Tuning a minibinder against a bacterial XRE family regulator

The starting design is a helical minibinder of 94 residues that rests on its target, a bacterial XRE family transcriptional regulator, through helices 2 to 5 and the loop before helix 5. Every structure and effect described here comes from computational prediction, not measurement.

The target sequence is: MPTSKRPASDARKVFGIRLREARWERDLTLEDVAEKADMNWSYIAQVERGERNVSIDNLAALADAVDMALPDLLQPLPAGTDDQKTQAVSKKKKQTNG

The starting binder is: SEFERALIAAMKETVKAAKAGDKKEARKLAKEIALTFGDYGDAAYFVLKYYIENGRMPTEEEVYDFFGVPPSEVAEYNKELVRLMIRIIKKLAQ

Folding the sequences together gives this model.
């Protein structure tokens, strides 16, 4: 019986942000990652937005798809880097559901 | 906004290349959109990819079928963006 007592939403957000950054740095589209991870692009898009409770196997597959060690994608964001001001596109608008 | 104008301009260039039969350039431009414009760019990419490869505008369901994803597995937010991009790109392709 799973529980949601952990602050899983923060971990989901950290992984999602780091995943998107990693794939952009490698010039990978959602289609490219979907092919490499054997997942559909909509699922990956939701993971990047922090909207999915991702199994550890899927986390590993995604990390592998973007050529990153899983622990690196789970490292907490430094306070200055988690506000999107340090992303490659610093003037990118928020992509949260509006 | 400046974001929206830049995205539309990039999509217009992609459509122009596709109409000229330059599929290599069109695919390159579509990929650049996906890597530049966040969620909006991802949605635009899927619609443009269909247009480039099939030579005509997709319906929403045709986008999902083309990429092998059942509509029931597509998040509503992604569907909204795909529908928006179909509408915009259809006007650009006219």
């Amino acid at each position: 019986m799973p529980t949601s007592k952990r602050p899983a939403s923060d971990a989901r957000k950290v992984f999602g942000i780091r995943l998107r950054e990693a794939r952009w740095e490698r010039d990978l589209t959602l289609e490219d990652v979907a092919e490499k991870a054997d997942m559909n692009w909509s699922y990956i898009a939701q993971v990047e937005r922090g909207e999915r409770n991702v199994s550890i196997d899927n986390l590993a597959a995604l990390a592998d798809a973007v050529d990153m060690a899983l622990p690196d994608l789970l490292q907490p964001l430094p306070a200055g880097t988690d506000d999107q001001k340090t992303q490659a596109v610093s003037k990118k608008k928020k992509q949260t559901n509006g | 906004s400046e974001f929206e104008r830049a995205l539309i301009a990039a999509m217009k260039e992609t459509v122009k290349a596709a109409k000229a039969g330059d599929k290599k350039e069109a695919r390159k431009l579509a990929k650049e959109i996906a890597l530049t414009f966040g969620d909006y760019g991802d949605a635009a990419y899927f619609v443009l990819k269909y247009y480039i490869e099939n030579g005509r505008m997709p319906t929403e369901e045709e986008v999902y079928d083309f990429f092998g994803v059942p509509p029931s597995e597509v998040a509503e937010y992604n569907k909204e963006l795909v529908r928006l991009m179909i509408r915009i790109i259809k006007k650009l392709a006219q």

Binder helix 2 lies against target Trp24, Asp27 and Thr29. On helix 3, binder Asp39 and Asp42 pair with target Arg20 and Arg23, while binder Tyr45 and Lys49 meet target Glu31. The binder's Phe46, Tyr64 and Phe67 gather around target Trp41, and the loop and helix 5 reach target Asn40, Ser42, Gln46 and Arg49. Each variant is compared with the baseline, the best design up to that point.

What happens when the binder's loop is mutated from Glu73 to Ser? Predicted affinity decreases. Glutamate hydrogen-bonds to target Asn40, and serine does so too, adding a backbone hydrogen bond. However, binder Tyr64 comes off target Trp41 and binder Val69 off target Asn40, and this lost packing may outweigh the polar gain. Glu73 stays.

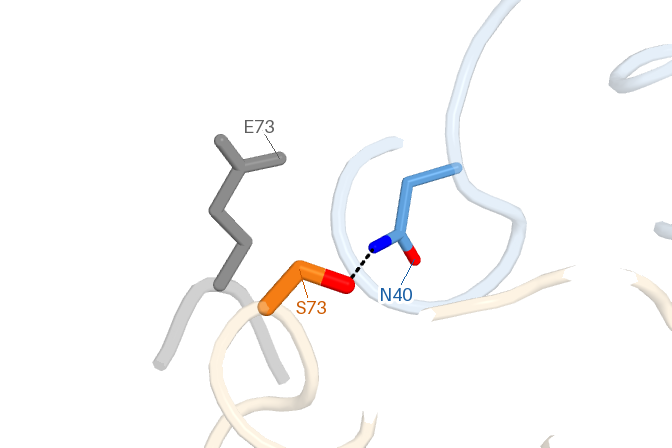
Glu73 to Ser beside target Asn40, with the old side chain in gray, the new one in orange and the target in blue. In every panel, a dashed line is a polar contact in that particular model; only those that persist from model to model count as bonds in the text.

What about Ala34 to Val in binder helix 2, together with Val69 to Ala in the loop? Predicted affinity decreases sharply, and neither is kept. In the baseline, Ala34 sits against target Thr29 and Val69 against target Asn40. The variant cannot be placed reliably on the target. Crowding at position 34 and lost packing at 69 are both plausible, but the pair does not separate them.

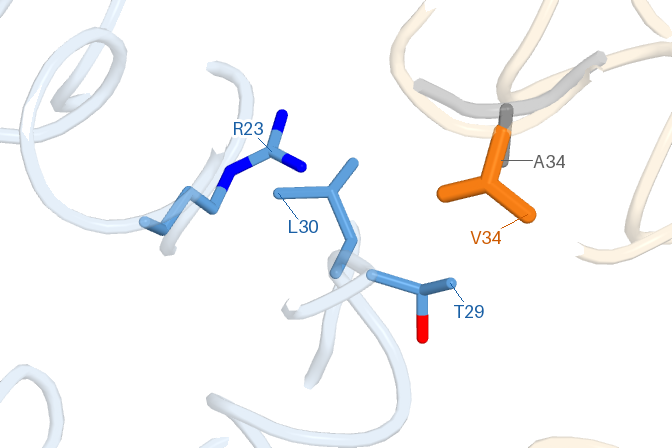
Ala34 to Val, laid onto the earlier design's pose, with target Arg23, Thr29 and Leu30.

How does the binder respond to Leu35 to Ile in helix 2 plus Ile88 to Leu in helix 5? Its predicted affinity increases, and this variant becomes the baseline. Ile35 lies against target Trp24 and Asp27, as leucine did, and position 88 has no lasting contact with the target in either form. A better nonpolar fit is possible, but the contacts do not explain the gain, and neither mutation can take sole credit.

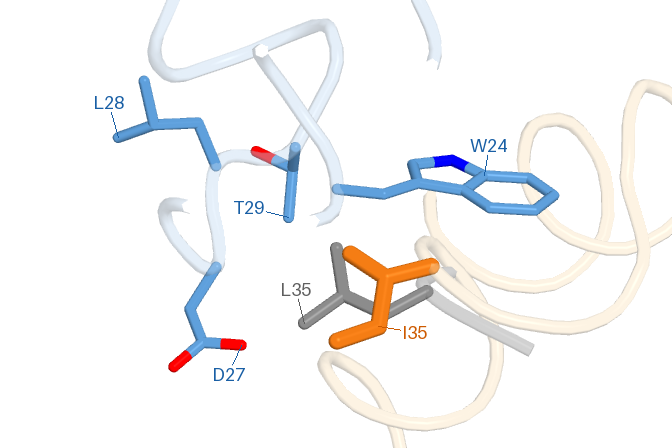
Leu35 to Ile, with target Trp24, Asp27, Leu28 and Thr29.

What does Ala34 to Leu do on its own in binder helix 2? It causes a large decrease in predicted affinity, so alanine remains. Where the alanine methyl group nestles against target Thr29, leucine leaves the complex without a dependable arrangement. The likely reading is that the helix comes too close to the target here to admit such a bulky side chain.

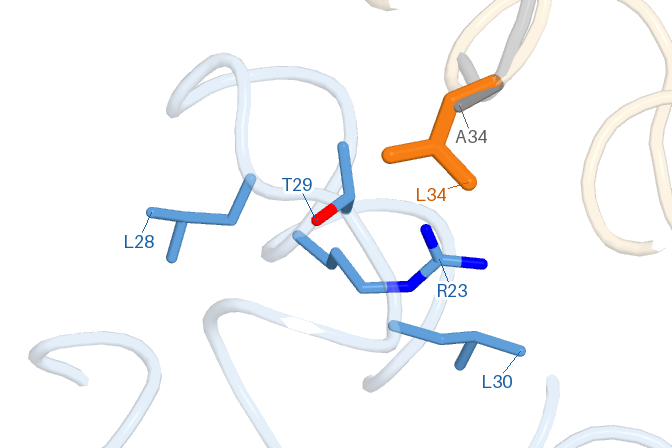
Ala34 to Leu, laid onto the earlier design's pose, with target Arg23, Leu28, Thr29 and Leu30.

What follows from Tyr77 to Pro in binder helix 5? Predicted affinity decreases steeply, and the mutation is dropped. The tyrosine ring leans on target Arg49, whereas proline makes no persistent contact, and binder Ile35 also loses touch with target Asp27. Proline removes a flat surface well suited to arginine and, lacking a backbone NH, may also disturb the local fold.

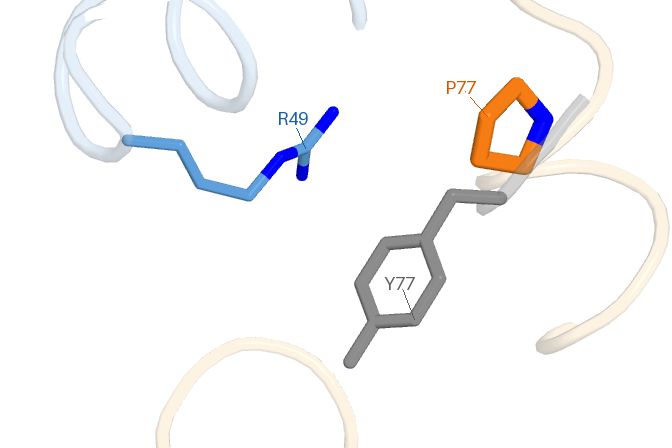
Tyr77 to Pro beside target Arg49.

How does Asp42 to Ser in binder helix 3 fare? The result is a large decrease in predicted affinity. In the baseline, Asp42 forms salt bridges with target Arg20 and Arg23 and touches target Leu30; with serine, the binder's placement becomes uncertain. A short, neutral side chain cannot supply those bridges, which seem to be worth more than any relief from the like charge of nearby target Glu48. Asp42 is retained.

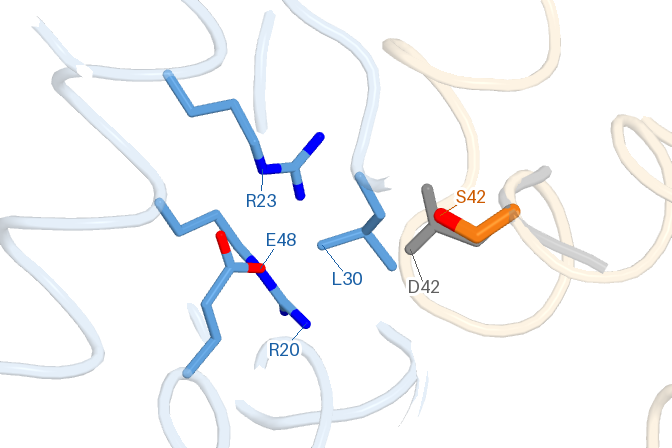
Asp42 to Ser, with target Arg20, Arg23, Leu30 and Glu48.

What is the effect of Asn78 to Asp in binder helix 5? Predicted affinity increases greatly, and Asp78 joins Ile35 and Leu88 in the baseline. Like asparagine, aspartate rests on target Trp41 and hydrogen-bonds to target Ser42, but the hydrogen bond to target Arg49 becomes a salt bridge. The two side chains are almost the same shape, so the gain probably comes from adding a complementary charge without disturbing the fit.

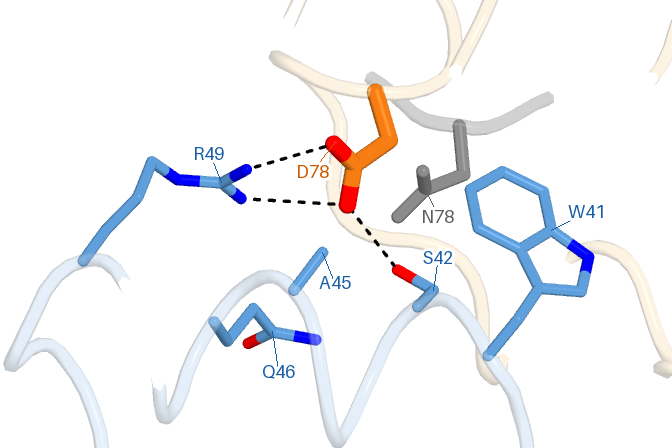
Asn78 to Asp, with target Trp41, Ser42, Ala45, Gln46 and Arg49.

And Tyr45 to Glu in binder helix 3? Here predicted affinity decreases, and tyrosine stays. Its ring covers target Thr29 and Glu31, and it hydrogen-bonds to the latter. Glutamate only grazes Thr29 and brings negative charge toward an acidic patch, which probably contributes to the loss. Binder Phe67 gains contact with target Trp41, but binder Ala34 parts from target Thr29.

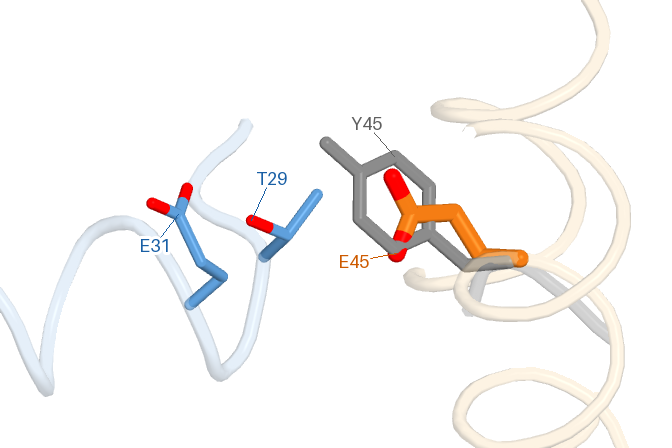
Tyr45 to Glu, with target Thr29 and Glu31.

What if binder helix 3 carries both Asp39 to Glu and Tyr45 to Lys? Predicted affinity decreases markedly, and both are discarded. Asp39 bridges target Arg20 and Arg49, while the longer glutamate keeps only Arg20. Lys45 touches target Thr29 and forms a salt bridge with target Glu31. Binder Asp42 gains a hydrogen bond to the backbone of target Leu30 but loses target Arg20, and binder Ile35 and Phe46 lose target Trp24 and Leu30, respectively. Matching charges apparently cannot offset this rearrangement, for which either mutation could be responsible.

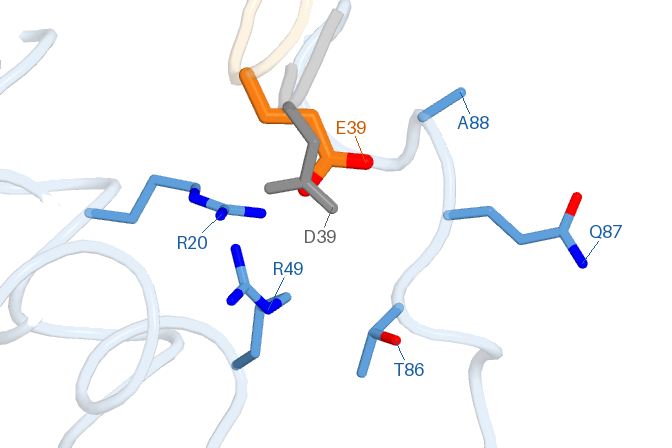
Asp39 to Glu, with target Arg20, Arg49, Thr86, Gln87 and Ala88.

What comes of Phe67 to Ser in binder helix 4? Predicted affinity is about the same, and the baseline stands. Packing against target Glu31 gives way to a hydrogen bond with target Trp41. Binder Tyr64 and Val74 leave that tryptophan as binder Val69 meets it, while binder Lys49 adds packing with target Glu31 and binder Glu73 hydrogen-bonds to target Asn40. The gains and losses appear to cancel.

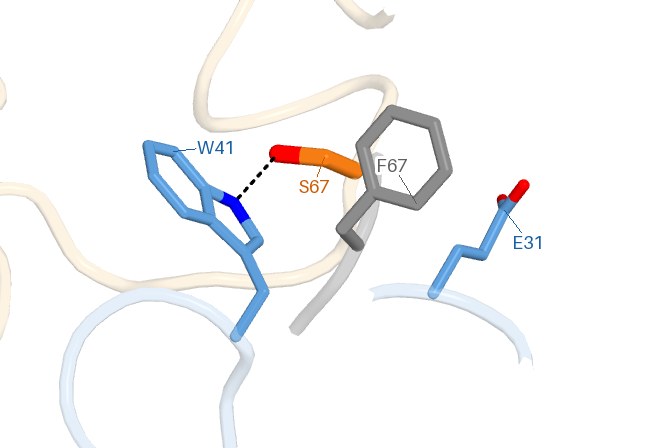
Phe67 to Ser, with target Glu31 and Trp41.

How does Ile35 to Arg in binder helix 2 compare? It decreases predicted affinity, so isoleucine is kept. Arginine still touches target Trp24 and replaces the packing against target Asp27 with a salt bridge. The contacts alone do not explain the loss, though ordering a long side chain and stripping water from its charge may cost more than the bridge returns.

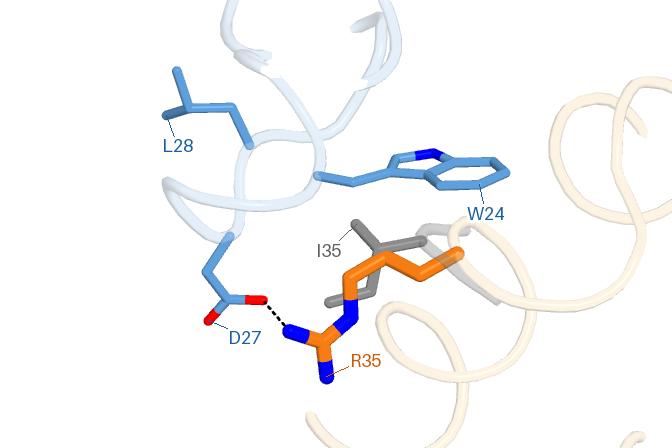
Ile35 to Arg, with target Trp24, Asp27 and Leu28.

What do Glu2 to Asp in binder helix 1 and Tyr77 to Phe in helix 5 do together? They leave predicted affinity essentially unchanged and are not carried forward. Position 2 has no regular target partner before or after. Phenylalanine lies on target Arg49 as tyrosine does, suggesting that the ring is the useful part.

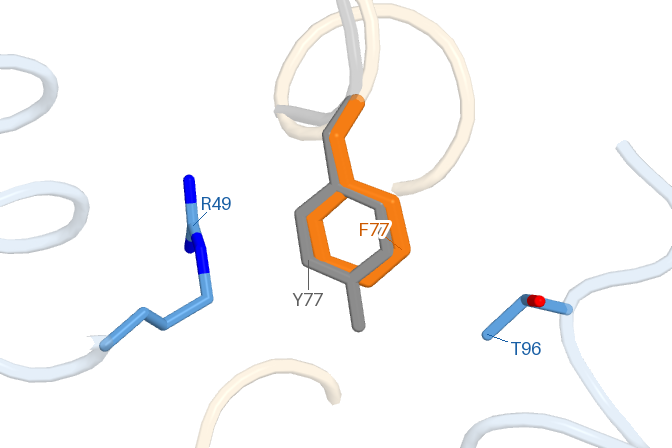
Tyr77 to Phe, with the old binder laid onto the new pose and target Arg49 and Thr96 drawn.

What happens with Phe3 to Asp in binder helix 1 and Ala34 to Glu in helix 2? Predicted affinity decreases, and the baseline holds. Position 3 moves from target Val89 to target Ser90 and the backbone of Lys91, and binder Glu4 and Thr36 gain contacts along the same stretch. Glu34 keeps target Thr29, adds packing and a backbone hydrogen bond with target Leu30, and bridges to target Arg23. Meanwhile, binder Asp42 loses that arginine, binder Lys31 loses its bridge to target Asp32, and binder Tyr45 loses its packing against target Glu31. The new glutamate may compete with existing contacts, although its effect is not isolated.

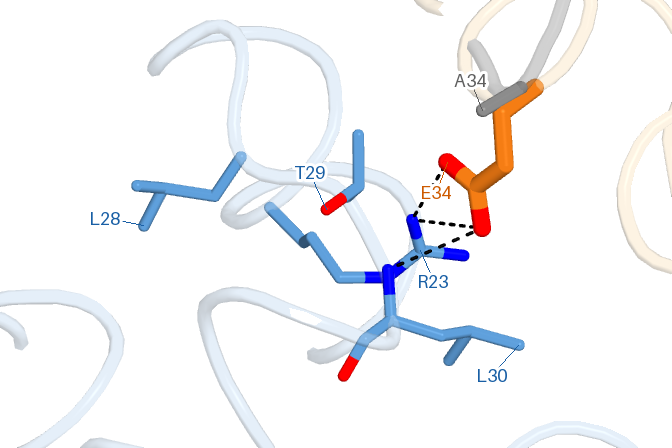
Ala34 to Glu, with target Arg23, Leu28, Thr29 and Leu30.

What about Ala75 to Asp in the binder's loop? Predicted affinity holds roughly steady, and alanine stays. Both residues hydrogen-bond through their backbone to target Ser42 and touch target Gln46. Aspartate adds a salt bridge to target Arg49 but also lies near target Glu51. Repulsion may offset the attraction, or an arginine already paired with binder aspartates may have little more to give.

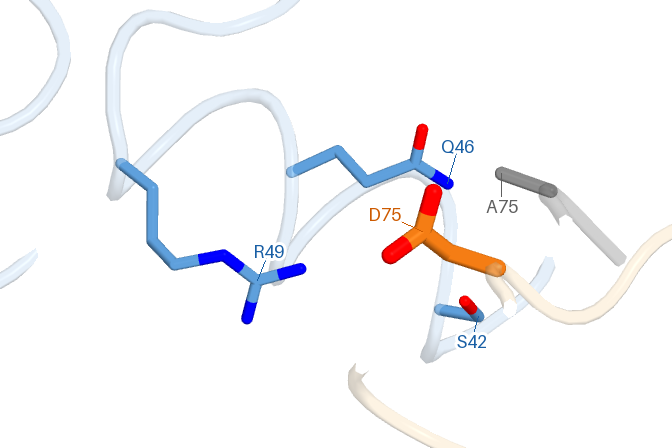
Ala75 to Asp, with target Ser42, Gln46 and Arg49.

How does the binder fare with Ile35 to Val in helix 2 and Phe46 to Tyr in helix 3? A large decrease in predicted affinity follows, and neither is adopted. Valine keeps the contacts with target Trp24 and Asp27. Phe46 fits against target Leu30, Glu31 and Trp41, whereas tyrosine packs only against Trp41 and hydrogen-bonds to the backbone of Glu31. The binder also shifts on the target, perhaps to accommodate the hydroxyl, though the smaller valine could contribute.

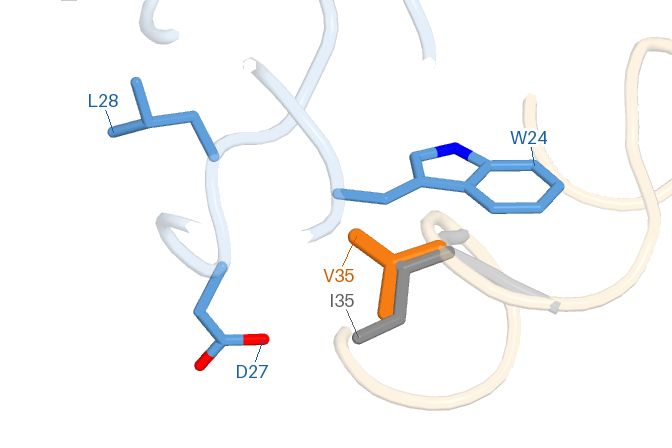
Ile35 to Val, with the old binder laid onto the new pose and target Trp24, Asp27 and Leu28 drawn.

What does Ala34 to Thr do in binder helix 2? Predicted affinity decreases, so alanine is retained. Threonine still meets target Thr29, but binder Lys31 loses its salt bridge to target Asp32, and binder Ile35 and Tyr45 lose packing against target Asp27 and Glu31, respectively. Even modest extra bulk here seems to ease the neighbors away from their partners.

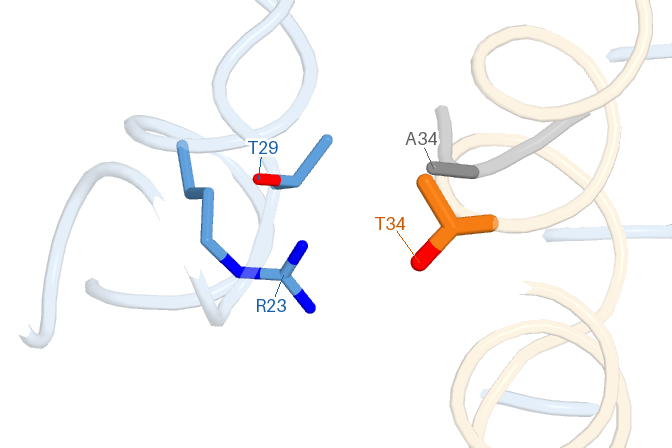
Ala34 to Thr, with target Arg23 and Thr29.

What is the effect of Tyr77 to Phe alone in binder helix 5? There is no appreciable change in predicted affinity, and the baseline keeps tyrosine. Either ring rests on target Arg49, so the hydroxyl appears dispensable.

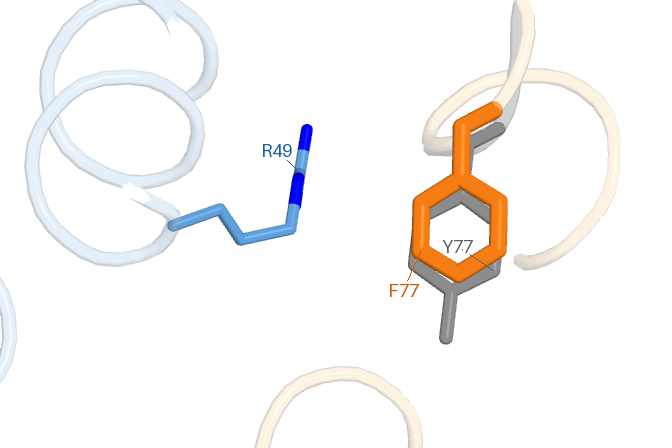
Tyr77 to Phe beside target Arg49.

The best design overall carries Leu35 to Ile, Asn78 to Asp and Ile88 to Leu. Its predicted affinity is far higher than that of the start, and its interface is modelled with confidence.

Its sequence is: SEFERALIAAMKETVKAAKAGDKKEARKLAKEIAITFGDYGDAAYFVLKYYIENGRMPTEEEVYDFFGVPPSEVAEYDKELVRLMIRLIKKLAQ

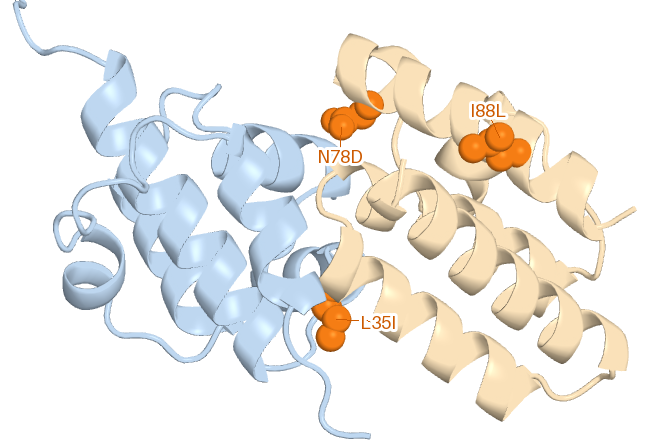
The whole final complex, with the target in pale blue, the binder in pale orange and the side chains that differ from the start as orange spheres.

Against this target, the predictions favor short acidic side chains at binder positions 39, 42 and 78, facing target Arg20, Arg23 and Arg49. The evidence is clearest for Asp42 and Asp78, where single mutations isolate the effect. They also favor a small alanine at binder position 34 against target Thr29, and a nonpolar residue such as isoleucine at 35 against target Trp24. Aromatic binder residues complete the fit: tyrosine at 45 for target Thr29 and Glu31, tyrosine or phenylalanine at 77 for target Arg49 and, less certainly, phenylalanine at 46 for target Leu30 and Trp41. Binder position 67 tolerates serine, and 75 tolerates aspartate.

The predictions disfavor a binder with extra bulk at 34, arginine at 35, serine at 42 or 73, glutamate at 45 or proline at 77. A new salt bridge does not by itself raise predicted affinity: the one that helps here comes from a side chain that keeps its shape and its existing contacts.